Interviewer: The target is a DUF5634 family protein from Bacillaceae, possibly a single domain of it: MVFLSWDTVYNDKKRLLHLFEKEYGISPIELFSEESNSEICYIGYRFKKNGKQISIKVPHIKDHADRFSAQHHKWELLVNEKRLGIYKNAKEAFHILNQDVNVG

The starting minibinder is: NEEEEEEEEIEKKLERMMKKLEKTYKRYKKVERRVRRGGGSSSTLSSLLPELFILFLELMIFIYANFSN

This is the structural model for those sequences.
């Protein structure tokens, strides 16, 4: 069993954000949440890449324990405020985002 | 009870996600070091970076959903 601390996660977060900014060309990276209705809250990230504003978010069902249960198969991808689609996982959403197909 | 079982499952999943992120980050740094020294493939590095970012997003969203509120 590997023991991890919250301090380790926090320090890795700073290093990872700098890595992504410098090597993946994304900035600024913002966590956000937005309520859709009394049962659903979206949790996700906003950032810019190649001059485009990108949002990726996952709807969560609110429960009584102050927790949110993710709907893991509903990753929403928006580029410049336009929803491109809803994908079954983050990898599929990023495949679409990184797809550079010269089809117009 | 259900609440205690849910908390244990959340903590187990958190631990798995953190381990996977840490493992992937260590692999990225190892490959980065090798590429810097001329012995590694830059294509391996460029495929690892999006994977690392995805794991990071999944972890941060999970933490927000289960621990920040």
């Amino acid at each position: 069993m590997v023991f991890l601390s919250w301090d380790t996660v926090y320090n890795d977060k700073k290093r990872l954000l700098h890595l992504f900014e410098k090597e993946y060309g994304i900035s600024p990276i913002e966590l956000f949440s937005e309520e859709s209705n009394s049962e659903i809250c979206y949790i996700g990230y906003r950032f810019k890449k190649n001059g485009k504003q990108i949002s990726i978010k996952v709807p969560h069902i609110k429960d009584h324990a102050d927790r949110f249960s993710a709907q893991h198969h509903k990753w929403e991808l928006l580029v410049n405020e336009k929803r491109l689609g809803i994908y079954k996982n983050a990898k599929e959403a990023f495949h679409i985002l990184n797809q550079d197909v010269n089809v117009g | 009870n259900e609440e205690e079982e849910e908390e244990e499952e959340i903590e187990k999943k958190l631990e798995r996600m953190m381990k996977k992120l840490e493992k992937t980050y260590k692999r990225y740094k190892k490959v980065e070091r090798r590429v810097r020294r001329g012995g590694g493939s830059s294509s391996t590095l460029s495929s690892l970076l999006p994977e690392l970012f995805i794991l990071f997003l999944e972890l941060m969203i999970f933490i927000y959903a289960n621990f920040s509120n």

Designer: Every structure here is computed rather than measured, and each verdict on binding comes from a predicted interface score.

Interviewer: What does F53M, in the binder's second helix, do in the first trial?

Designer: The modelled interaction stays about as strong. Phenylalanine sits among the target's F20, Y24, I26, F47 and F94, and methionine reaches the same residues. A flexible nonpolar chain seems able to stand in for the ring here, but the starting design remains the running best.

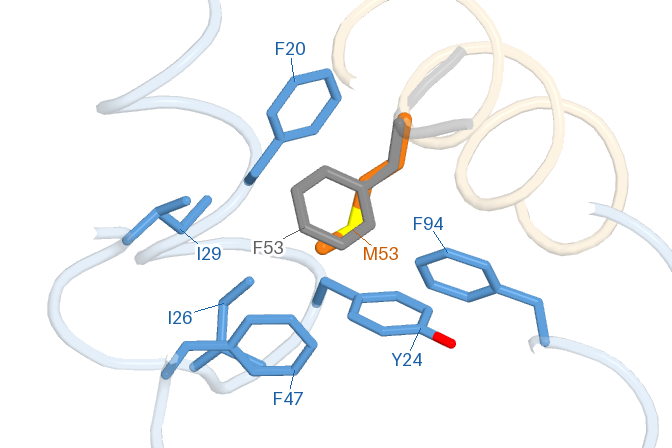
F53M beside the target's F20, Y24, I26, I29, F47 and F94, with the old side chain gray, the new one orange and target residues blue. Dashes in these pictures mark polar contacts in a single prediction; a bond that most other predictions lack is treated as absent in the text.

Interviewer: And Y64K, farther along that helix?

Designer: It is about level by the score and is not kept. Tyrosine lies against the target's L31, S33 and I43 and hydrogen-bonds to S33. Lysine loses S33 but still touches the other two, presumably through its carbon chain, so that hydrogen bond looks dispensable.

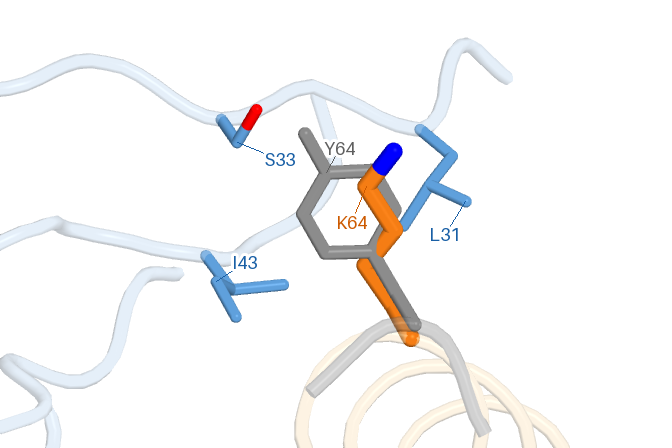
Y64K with the target's L31, S33 and I43.

Interviewer: What if R34K, in the first helix, accompanies F53M?

Designer: Predicted binding hardly moves, and neither is adopted. Position 34 has no lasting contact with the target either way, and methionine again keeps the ring's partners. Elsewhere, the binder's E6 gains a salt bridge to the target's R67, while the binder's P50 leaves the target's Y24.

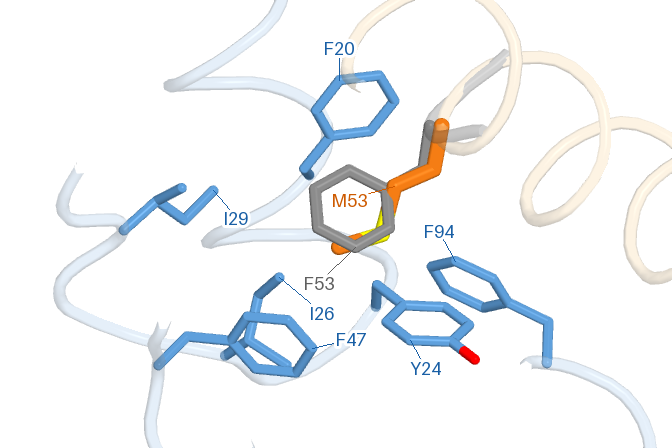
F53M among the target's F20, Y24, I26, I29, F47 and F94.

Interviewer: How does L57M fare?

Designer: The modelled interaction gets far stronger, making this the running best. Leucine in the second helix touches the target's Y45 and F94; methionine keeps both and also reaches the target's I56. Its longer, unbranched chain probably fills this hydrophobic site better. The binder's E22 also meets the target's M1 and V2. The salt bridge from the binder's E6 appears too, though it accompanied no gain in the previous trial.

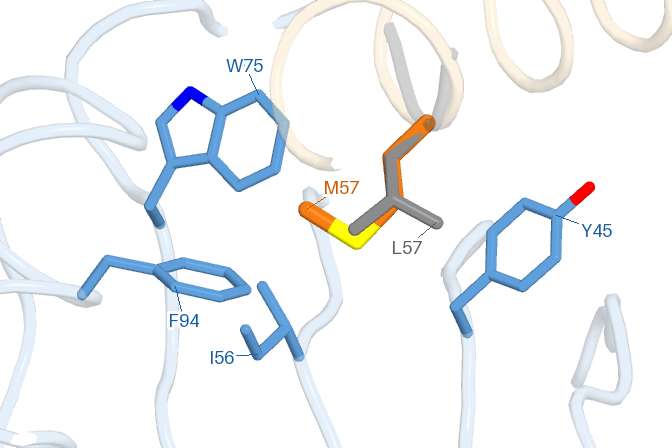
L57M with the target's Y45, I56, W75 and F94.

Interviewer: What comes of adding E32K and M60H?

Designer: The pair is predicted to improve binding, and both join L57M in the running best. In the first helix, E32 has no stable partner, whereas lysine forms a salt bridge with the target's E23. In the second, histidine touches the target's K13 and Y45, as methionine does. The binder's Y25 also trades the target's M1 for L19, and the binder's E22 loses its contacts. Opposite charges offer a plausible explanation, but neither replacement can be credited alone.

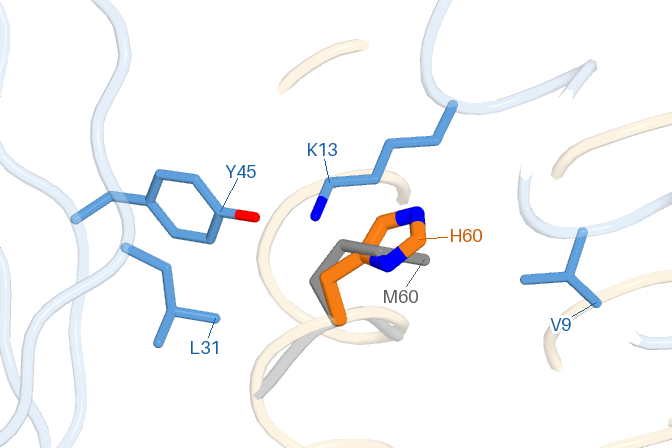
M60H near the target's V9, K13, L31 and Y45.

Interviewer: What about Y28F in the first helix?

Designer: The score rates it much the same, so tyrosine stays. Both rings rest on the target's L19, suggesting that the hydroxyl adds little.

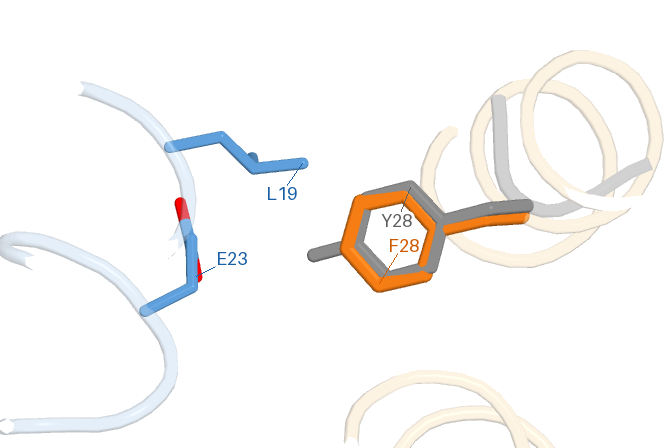
Y28F beside the target's L19 and E23.

Interviewer: Suppose Y25Q is combined with F53M.

Designer: That variant is inferior by the score and is dropped. The binder's Y25 covers the target's R15, L16 and L19. Glutamine keeps L16 and hydrogen-bonds to the target's D12 and R15, but gives up L19. Methionine now misses the target's I26, I29 and F47, and the binder's P50 loses its contact. The new hydrogen bonds apparently cannot offset the lost packing, though either replacement could be responsible.

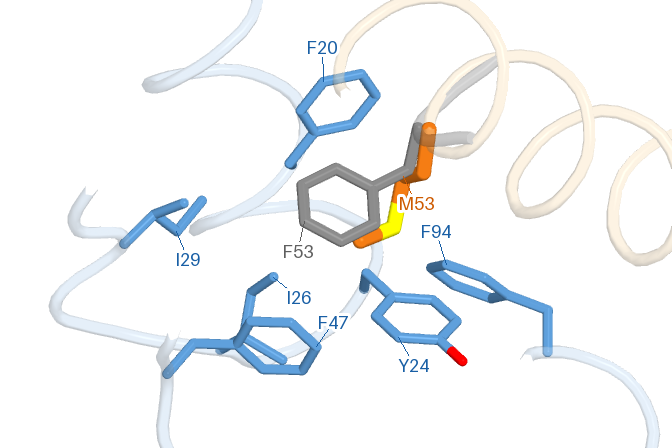
F53M with the target's F20, Y24, I26, I29, F47 and F94.

Interviewer: What happens with F56M, in the second helix?

Designer: It is predicted to impair binding severely, so phenylalanine stays. The ring spans the target's K13, L16, L17, F20 and Y45, while methionine retains only L16 and F20. The binder's F67 also comes away from the target's W6, and new contacts elsewhere do not compensate. This site seems to need the breadth of a ring.

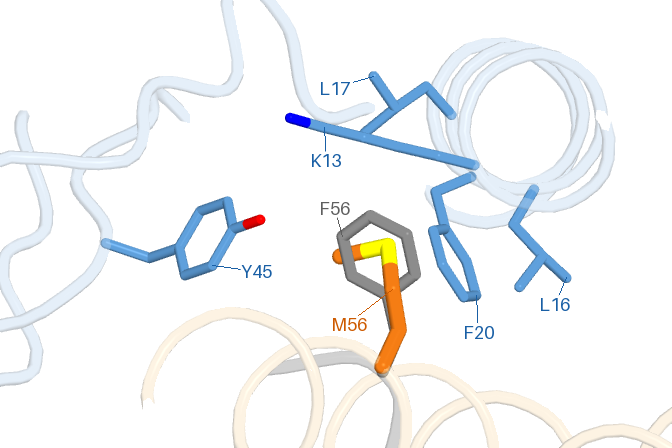
F56M among the target's K13, L16, L17, F20 and Y45.

Interviewer: Does S47E, in the same helix, change anything?

Designer: Very little in the modelled interaction, and it is set aside. Neither serine nor glutamate stays in touch with the target, so the added charge has no evident partner.

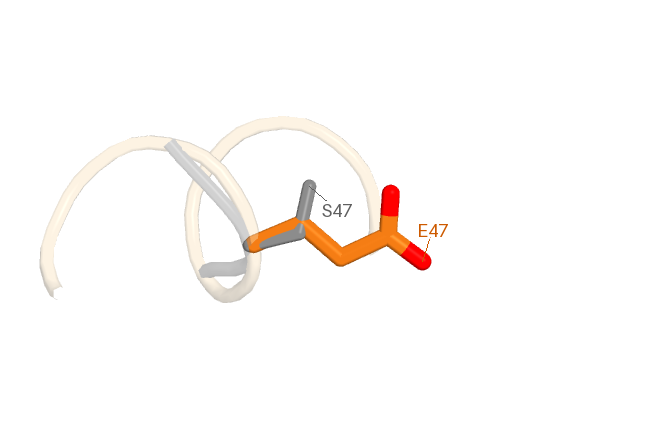
S47E, with no target residue close enough to be drawn.

Interviewer: How do E11L and L52F do together?

Designer: They roughly tie with the running best by the score, and it stands. In the first helix, E11 only grazes the target's M1 and V2, and leucine finds no regular contact. In the second, L52 touches the target's F20, and phenylalanine adds L16 and L19. That wider reach brings the pair no predicted advantage.

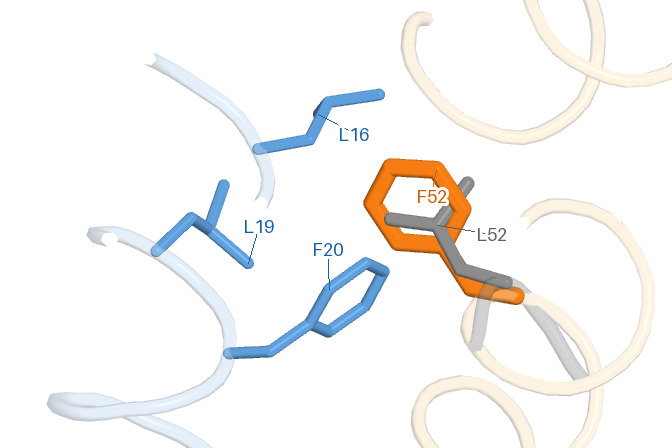
L52F beside the target's L16, L19 and F20.

Interviewer: And L21I with L49S?

Designer: The modelled interaction gets much weaker, and both are discarded. The binder's L21 touches the target's L16, a contact isoleucine loses. The binder's L49 sits against the target's F20, E23 and Y24, whereas small, polar serine merely brushes Y24. The binder's Y28, P50 and F53 also lose contacts, although its L48 picks up the target's F20. Reduced hydrophobic cover is the likely cause, but the two effects cannot be separated.

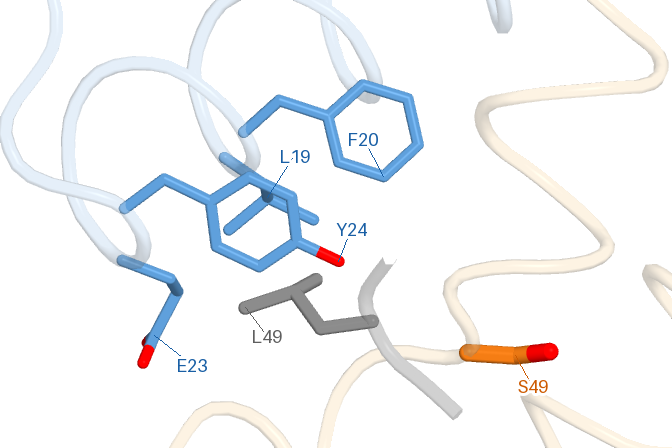
L49S with the target's L19, F20, E23 and Y24.

Interviewer: What does pairing L52F with F53M give?

Designer: A design far inferior by the score, which is not kept. F52 adds the target's L16 to F20, but M53 loses the target's I26, I29 and F47. The binder's L21, Y25 and P50 shed contacts as well. Each replacement has appeared in a neutral variant, so perhaps these neighbors fit poorly together, or the running best depends on F53 more than the starting design does.

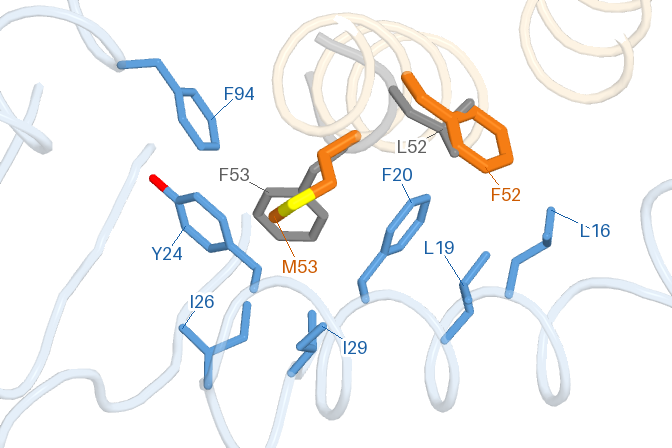
F53M and L52F with the target's L16, L19, F20, Y24, I26, I29 and F94.

Interviewer: What is the result of Y28R and F53H?

Designer: Together they are predicted to impair binding sharply, and the running best is unchanged. Y28 normally rests on the target's L19, and F53 fills the hydrophobic pocket around the target's F20 and F94. The variant has no reliable predicted placement, so its contacts cannot be read. Charged arginine and polar histidine may suit these oily surfaces poorly, but that is an inference from chemistry.

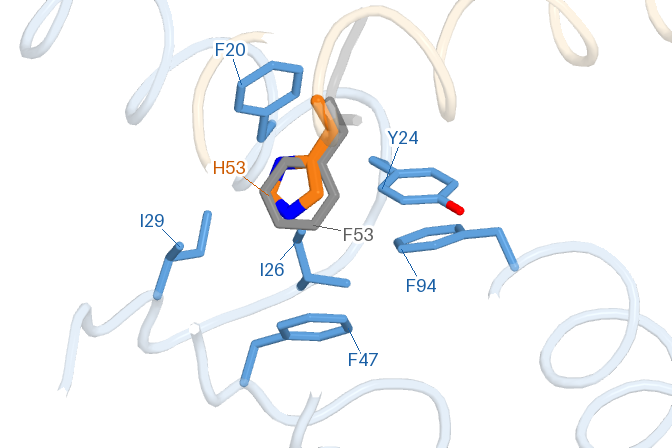
F53H, with the variant laid onto the earlier design's pose, near the target's F20, Y24, I26, I29, F47 and F94.

Interviewer: What about S46Q in the second helix?

Designer: Predicted binding is essentially unchanged, so serine remains. Neither it nor the longer glutamine engages the target consistently.

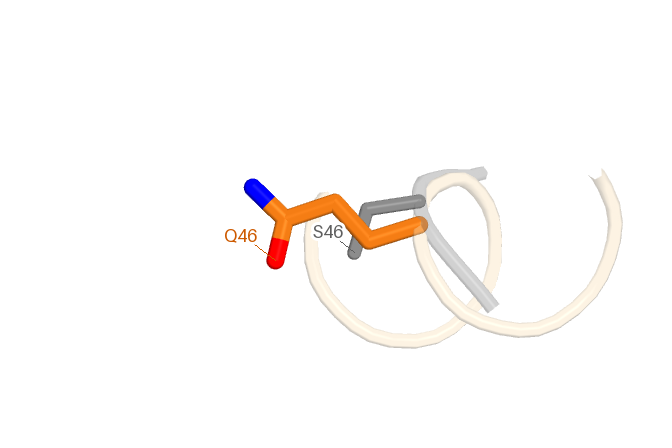
S46Q, with no target residue near enough to show.

Interviewer: How does L52F behave by itself?

Designer: The modelled interaction holds about steady, and leucine is retained. Phenylalanine extends from the target's F20 to L16 and L19, while the binder's L21 and Y25 lose L16 and L19, respectively. The ring may simply take over surface already covered. It also cannot explain, by itself, the large drop seen alongside F53M.

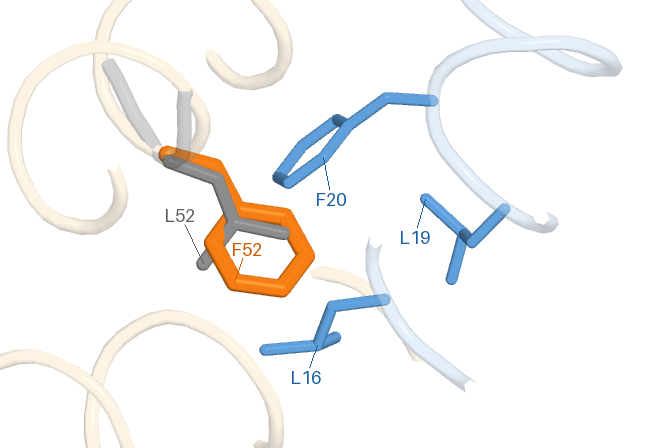
L52F against the target's L16, L19 and F20.

Interviewer: What does E6I do, early in the first helix?

Designer: It comes out about even by the score and is passed over. In the running best, glutamate lies near the target's D63, another negative charge. Isoleucine removes that pairing and just skims the target's R67, so any repulsion seems to cost little.

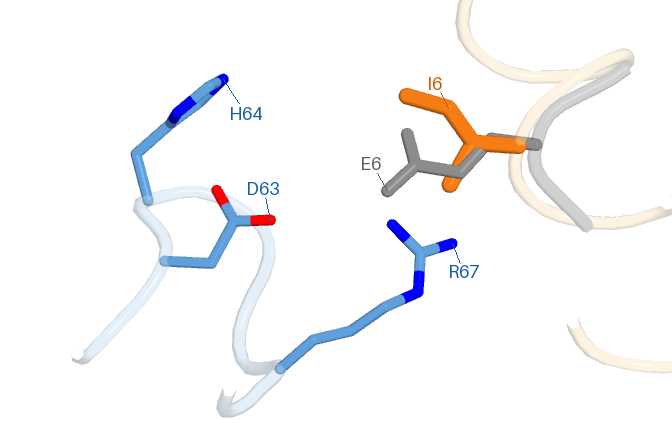
E6I near the target's D63, H64 and R67.

Interviewer: And I63V, late in the second helix?

Designer: No real change in binding is predicted, and isoleucine stays. The smaller valine still meets the target's W6. The binder's I54 loses touch with the target's K91, with no evident penalty.

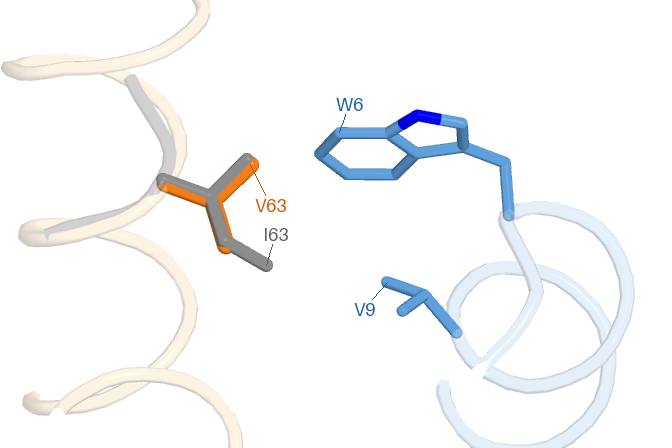
I63V beside the target's W6 and V9.

Interviewer: How does E6M compare with the running best?

Designer: The modelled interaction is about equally strong, so it is not adopted. Methionine removes the negative charge near the target's D63 and lies along the target's R67. As with isoleucine, a nonpolar chain here brings no clear benefit.

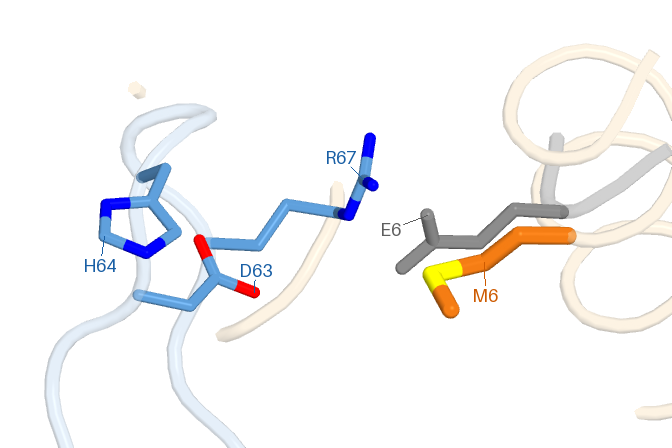
E6M with the target's D63, H64 and R67.

Interviewer: Which design is best overall?

Designer: The one carrying L57M, E32K and M60H. It is far superior to the start by the score, and its interface is predicted with confidence: NEEEEEEEEIEKKLERMMKKLEKTYKRYKKVKRRVRRGGGSSSTLSSLLPELFILFMELHIFIYANFSN

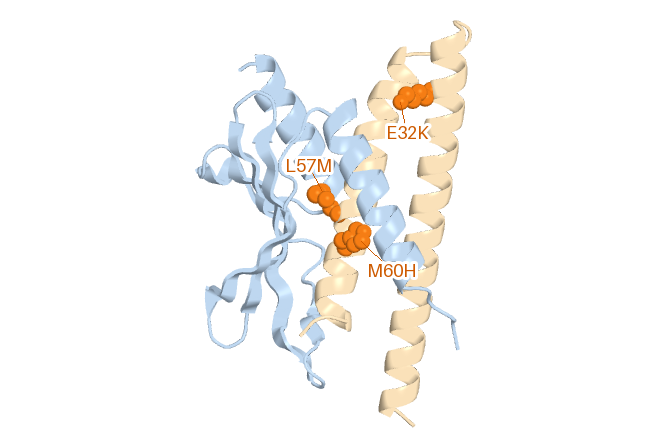
The whole final complex, with the target pale blue, the binder pale orange and side chains that differ from the start as orange spheres.

Interviewer: What does this target want from a binder?

Designer: The predictions favor a hydrophobic face on the binder's second helix. They most clearly support methionine at 57, reaching the target's Y45, I56 and F94, and phenylalanine at 56, spread across the target's K13, L16, L17, F20 and Y45. Position 53 needs a large nonpolar side chain, with phenylalanine the safer choice: methionine is tolerated in the starting design but appears only in inferior combinations afterward.

Evidence from paired replacements supports keeping the binder's L21, Y25 and L49 against the target's helical surface from L16 to Y24. It also favors K32, opposite the target's E23, together with H60. Either tyrosine or phenylalanine serves at binder position 28, and positions 6, 46, 47, 52, 63 and 64 tolerate the single replacements tried.

The predictions argue against losing the ring at 56, changing 52 and 53 together, or trading nonpolar packing around the target's L19 and F20 for polar or charged side chains.